The binder covered a largely helical surface of a MarR family winged helix-turn-helix transcriptional regulator from Altererythrobacter. There, leucines, alanines and tryptophan offered nonpolar contact among acidic and other polar side chains.

Target sequence: MKAGADNIPRKTRLRLGSLIHDVSRLRRTVADRAMREYEITWAQGWMLLHLDNHEGEMRQVDLAVILDIGTVALGTQIDRLEERGLVERRADPGDRRSKHLFLTQAGEQKLAEILPAALELDGMMTEGFSAEELAETAAVLQRMKDRLVELDDGQRGS

Starting minibinder, 64 residues: SIGERIAKSLEMLIADPRVTDADREELREALRAIEEHLATPTGEVPPSLRKAGIKLIFRVWMKL

A model of the two together, with the target as the first chain:
Amino acid sequence: MKAGADNIPRKTRLRLGSLIHDVSRLRRTVADRAMREYEITWAQGWMLLHLDNHEGEMRQVDLAVILDIGTVALGTQIDRLEERGLVERRADPGDRRSKHLFLTQAGEQKLAEILPAALELDGMMTEGFSAEELAETAAVLQRMKDRLVELDDGQRGS
Amino acid sequence: SIGERIAKSLEMLIADPRVTDADREELREALRAIEEHLATPTGEVPPSLRKAGIKLIFRVWMKL
């Protein structure tokens, strides 16, 4: 570890917040560019992955919660994926007005097609860092995330 | 093929130093099963095995 003194100046802490924002934004930009060849956005790839993982038991509203996006915005994306034959809506056997989301065979094929490229991109973004560096960074980010969840809960009067 | 792409993804995770020994062994078992089917004359990997492979990739990847 080549970090200097353990004392962290205020300017370094403010820069940390800016870096978190920039890394998140740029990661999405780079990932969308890499996915262009597959005619899918990074967000759409995540939707396919979550749908596959939940074996068709997911309602549209449930996916919106998982992805932390508005239900209208998600509905638009699902419409686009359905138009392309990657996703379909099916009626709930017990309630024909409640629709569940499924990957089609073409959707499963698309997901499998993009996975190596997605993993390669992730590897390129972490190239040159040791496993220890990445683990320490992840641990710090996890603790920050936990702290923010606590602050959010406190603001709601949990 | 789809099977080959899943196998490639498994190989990439197996090589990642952040993956735990337990997860790496699970990934190797999945890779062996898929490679066995890829080695047949048809090269077809059963849909259930493809789905299991993708789920395993997702579960391990999200820990990294």

All structures and outcomes described here were predicted by computation, and none was checked by experiment.

## Candidate 1: R5Y and I6T

In the binder's first helix, Arg5 lay against target Glu113 and Pro116 and hydrogen-bonded to the Glu113 backbone, while Ile6 touched target Ala112. With R5Y and I6T, the candidate scored far below the starting design. It could not be placed reliably on the target, so no contacts explained the drop.

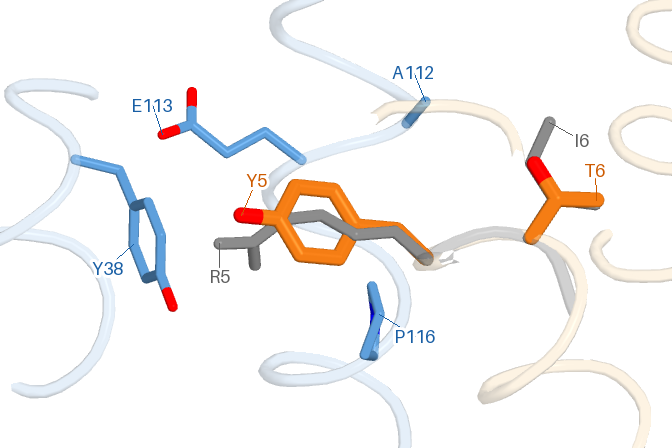
R5Y and I6T overlaid on the earlier pose near target Ala112, Glu113 and Pro116, with old side chains gray, new ones orange and target residues blue. Throughout, dashed lines are the polar contacts of just the one model drawn; the text counts only contacts that most of the models share.

## Candidate 2: I2Y and K55G

I2Y enlarged a residue touching target Gln109, and K55G removed a third-helix lysine that met target Asn53 and formed a salt bridge with Glu55. The pair was predicted to be tolerated but was not kept. Tyr2 still met target Gln109, Gly55 grazed target Asp52, and binder Arg5 lost target Pro116. The salt bridge appeared dispensable.

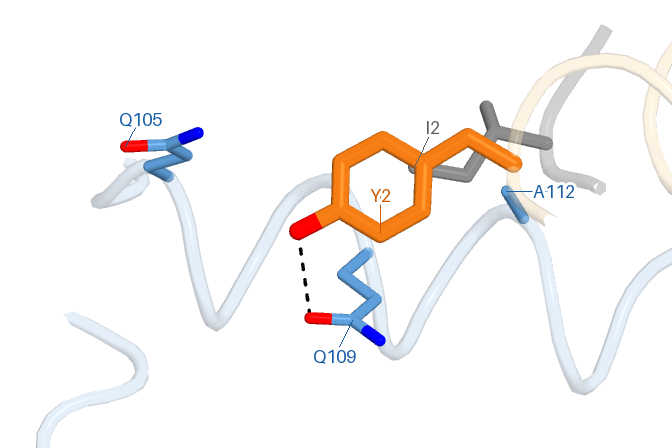
I2Y beside target Gln105, Gln109 and Ala112.

## Candidate 3: R5E and S9N

R5E reversed the charge beside target Glu113, while S9N replaced a serine that skimmed target Leu115, Pro116 and Leu119. This candidate ranked lower. The binder shifted, bringing Glu5 against target Gly123 and Asn9 against target Leu119. Repulsion between glutamates may have contributed, although neither edit was tried alone.

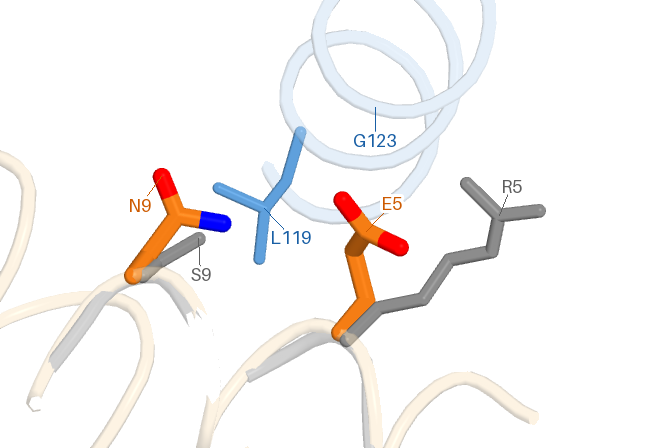
R5E and S9N near target Leu119 and Gly123, with the old binder overlaid on the new pose.

## Candidate 4: L13R and R18K

Binder Leu13 rested on target Leu119, and the loop residue Arg18 paired with target Asp122 and touched Leu134. L13R with R18K gave a poorer predicted binder. In an altered pose, Arg13 found no steady partner and Lys18 met target Gln142. Either charging a nonpolar contact or losing the salt bridge could have been responsible.

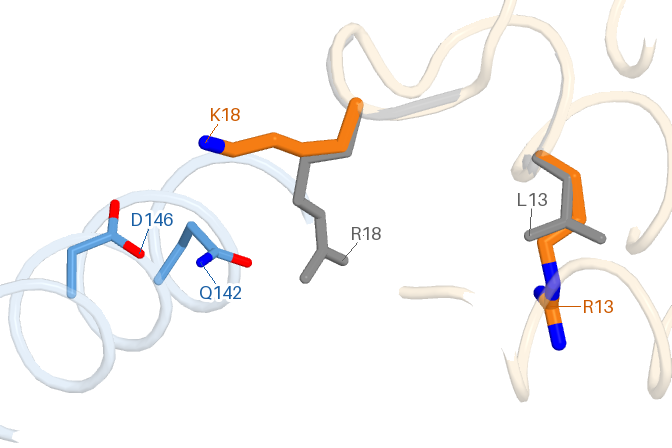
L13R and R18K with target Gln142 and Asp146, the old binder overlaid on the new pose.

## Candidate 5: S9T and I57E

S9T added a methyl group near target Pro116, and I57E replaced a third-helix isoleucine lying against target Leu115. The modelled interface deteriorated sharply, and no dependable pose emerged. Pressing a carboxylate against leucine was plausibly costly, though the threonine's share remained unknown.

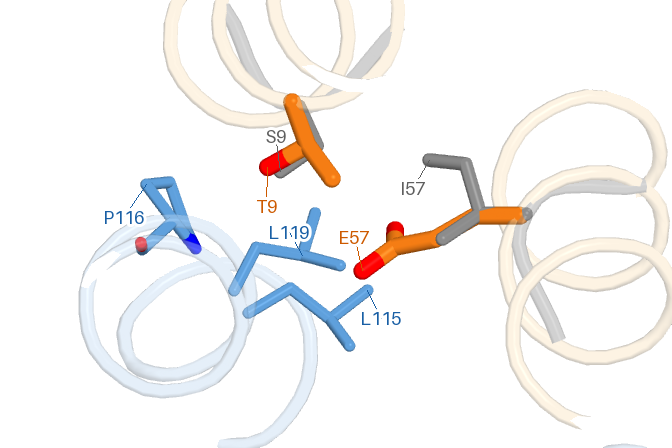
S9T and I57E overlaid on the earlier pose near target Leu115, Pro116 and Leu119.

## Candidate 6: R5Y

R5Y alone removed the arginine that bonded to the backbone of target Glu113. The candidate ranked far lower than the start and had no reliable placement. This edit thus sufficed for a large loss without I6T, perhaps because the starting pose depended on that hydrogen bond.

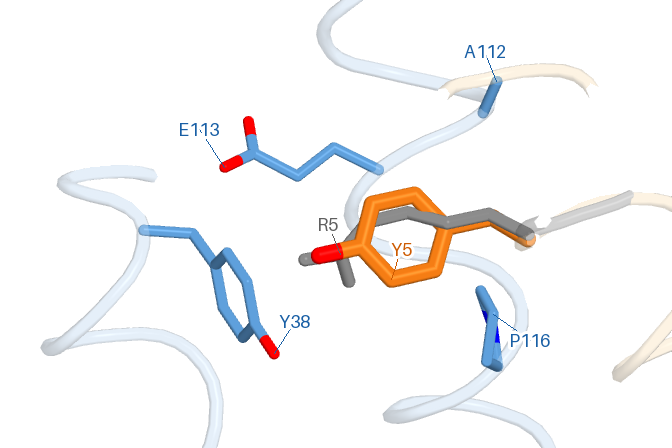
R5Y overlaid on the earlier pose near target Ala112, Glu113 and Pro116.

## Candidate 7: R5I and M62P

R5I replaced the same arginine beside target Glu113, and M62P replaced a methionine touching target Trp46. Together they were predicted to be severely damaging, and the binder's position became uncertain. Isoleucine's side chain cannot hydrogen-bond, and proline may have distorted the end of the third helix.

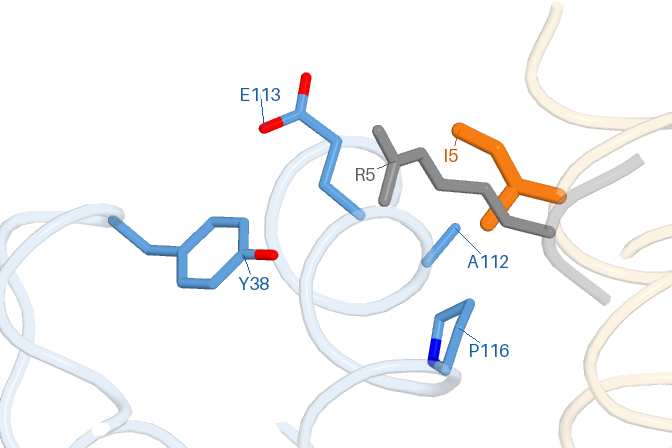
R5I with target Tyr38, Ala112, Glu113 and Pro116.

## Candidate 8: I54R

I54R put a long, positive side chain in the third helix, where isoleucine had touched target Leu111, Ala112 and Leu115. The candidate scored above the start and became the best design so far. Arg54 formed salt bridges with target Asp52 and Glu108 while keeping contact with Leu115, though binder Lys55 eased away from target Glu55. Arginine probably suited the site because its hydrocarbon stem could cover leucine while its charged tip joined acids from separate helices.

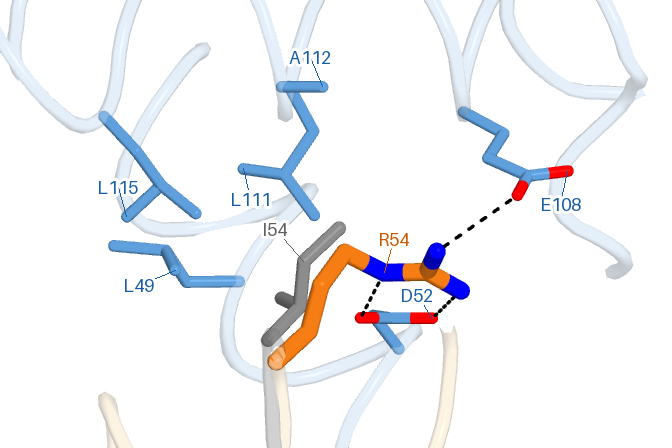
I54R among target Asp52, Glu108, Leu111, Ala112 and Leu115.

## Candidate 9: F58Q

With Arg54 carried forward, F58Q replaced a binder ring lying against target Leu49 and Asn53. The result was a much poorer predicted binder. Gln58 reached the same neighbours, which suggested that a flexible amide could not substitute for a broad nonpolar face.

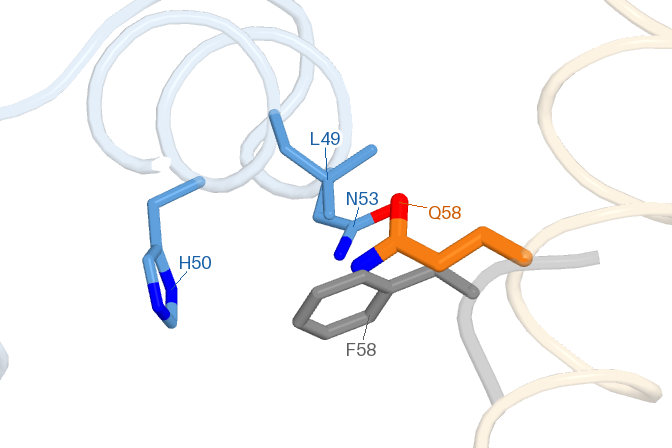
F58Q beside target Leu49, His50 and Asn53.

## Candidate 10: L13W

L13W enlarged the first-helix residue resting on target Leu119. It scored below the best design so far. Trp13 kept that contact without adding another, so leucine's size and shape may simply have fitted better.

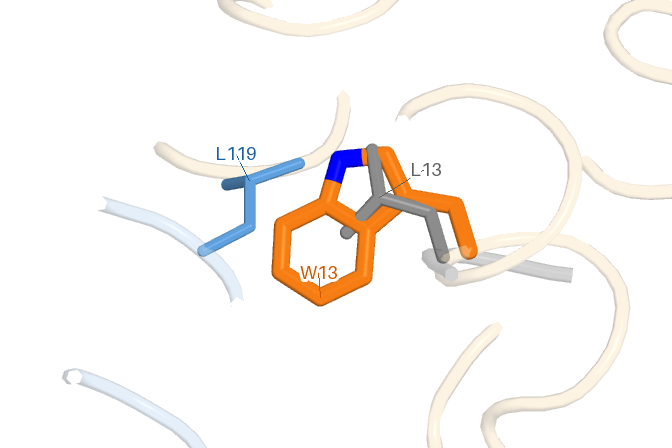
L13W beside target Leu119.

## Candidate 11: L13F and K55F

L13F altered the same contact with target Leu119, while K55F replaced a lysine now only brushing target Asn53 and Glu55. The candidate ranked far lower. Phe13 stayed on Leu119 and Phe55 scarcely reached Asn53, while target Leu115 exchanged binder Arg54 for Trp61. The rings may have disturbed the seating of the helices, but neither could be blamed alone.

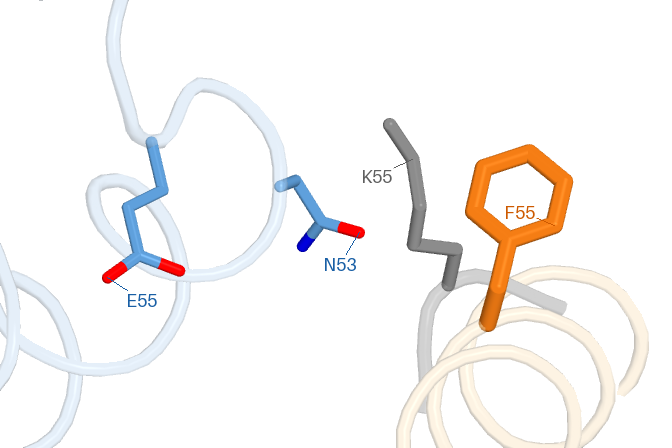
K55F beside target Asn53 and Glu55.

## Candidate 12: I2V

I2V trimmed a carbon from a binder residue touching target Gln109 and Ala112. The ranking was essentially unchanged, and isoleucine was retained. Valine held both contacts, so the extra carbon apparently mattered little.

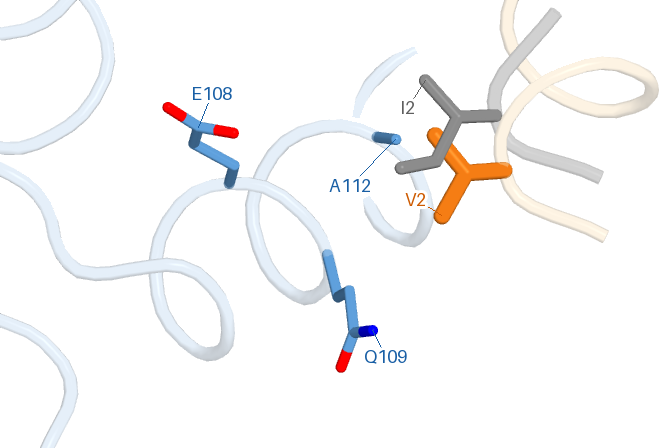
I2V near target Glu108, Gln109 and Ala112.

## Candidate 13: R5Y and L13E

R5Y replaced an arginine that now lay on target Ala112 and Glu113 without its backbone hydrogen bond, and L13E replaced the leucine on target Leu119. The modelled interface deteriorated. Both new residues kept those neighbours, but binder Arg54 lost target Leu115. A charge against Leu119 was a plausible cause, though it was not isolated.

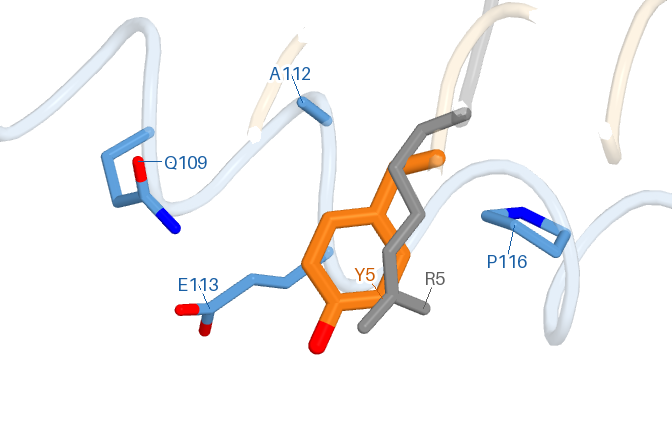
R5Y near target Gln109, Ala112, Glu113 and Pro116.

## Candidate 14: W61E

Binder Trp61 lay against target Ala118, Leu119 and Asp122, hydrogen-bonding to the last. W61E was predicted to be highly damaging and left no trustworthy pose. Glutamate probably sacrificed both the broad ring and its hydrogen-bond donor while setting one acid against another.

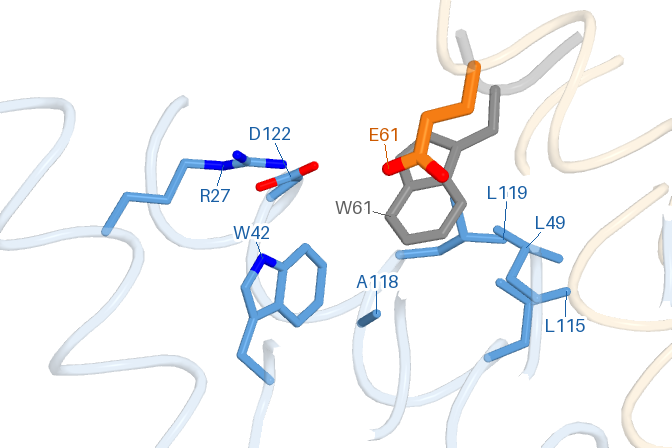
W61E among target Leu115, Ala118, Leu119 and Asp122.

## Candidate 15: R5Y and I6T

R5Y and I6T were applied to the Arg54 design, in which Arg5 touched target Ala112 and Glu113 and Ile6 had no steady target partner. The candidate ranked higher and became the best design so far. Tyr5 kept arginine's neighbours, Thr6 made no lasting contact, and binder Trp61 gained target Leu115.

Only I54R distinguished this sequence from candidate 1. Anchoring by Arg54 may have made Arg5's original hydrogen bond unnecessary, allowing a ring there. The gain could not be assigned to either new edit alone.

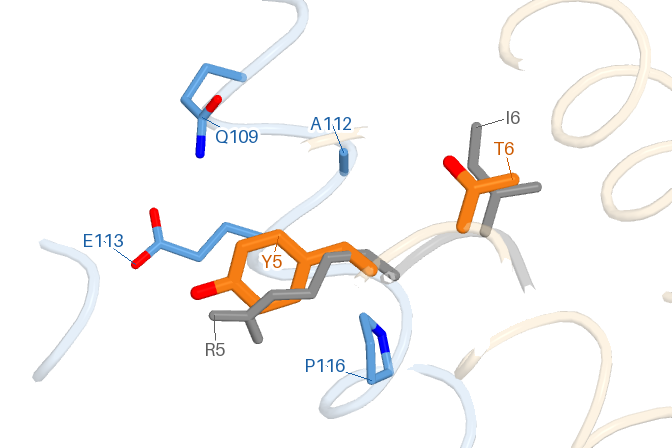
R5Y and I6T near target Gln109, Ala112, Glu113 and Pro116.

## Candidate 16: M12N and K55H

M12N shortened a residue spanning target Pro116, Leu119 and Glu120, and K55H replaced the lysine against target Asn53. The pair scored about level with the best design so far and was not kept. Asn12 and His55 hydrogen-bonded to the target backbone at Pro116 and Asp52, respectively. Binder Ser9 gained target Pro116, and binder Ile57 replaced Leu13 against target Leu119. These gains perhaps offset the lost packing.

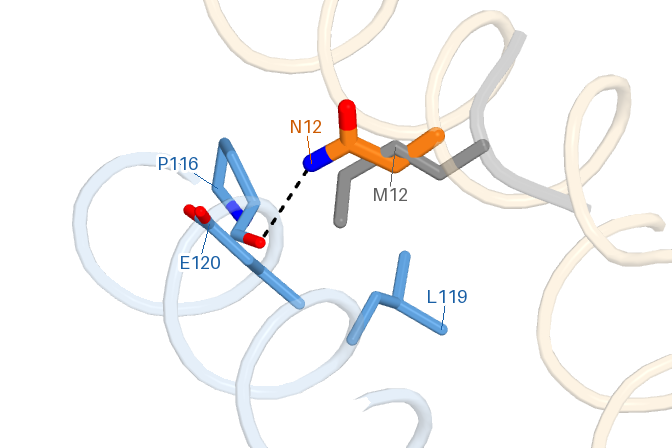
M12N beside target Pro116, Leu119 and Glu120.

## The resulting design

Candidate 15, carrying R5Y, I6T and I54R, was the best overall. It ranked far above the start, with a confidently predicted interface.

Final sequence: SIGEYTAKSLEMLIADPRVTDADREELREALRAIEEHLATPTGEVPPSLRKAGRKLIFRVWMKL

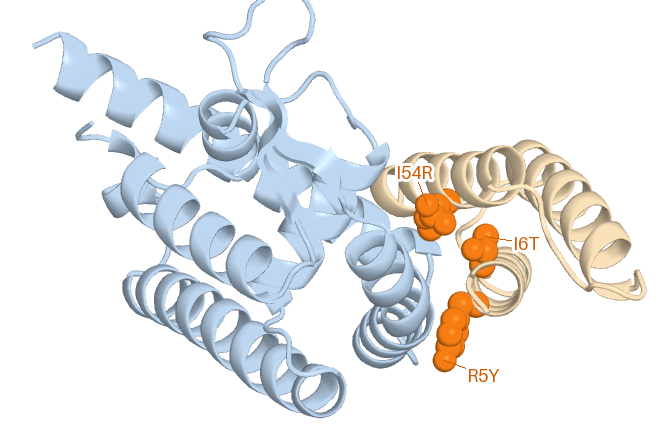
The whole final complex, with the target pale blue, the binder pale orange and the side chains from R5Y, I6T and I54R as orange spheres.

The predictions favored nonpolar packing accompanied by positive charges that reached the target's acids. On the binder's third helix, this meant arginine at 54 for target Asp52 and Glu108, phenylalanine at 58 for target Leu49 and Asn53, and tryptophan at 61 for target Leu115, Leu119 and Asp122. Leucine was preferred at binder position 13. Binder Arg18, Arg50 and Lys51 supplied further salt bridges, though their separate worth was untested.

Binder positions 2, 12 and 55 accepted some variation, whereas Tyr5 with Thr6 was favored only alongside Arg54. The predictions disfavored glutamine at 58, glutamate at 61 and extra bulk at 13. Less certainly, because the edits came in pairs, they also argued against proline at 62 and against charged residues at 13 or glutamate at 57, facing the target's leucines.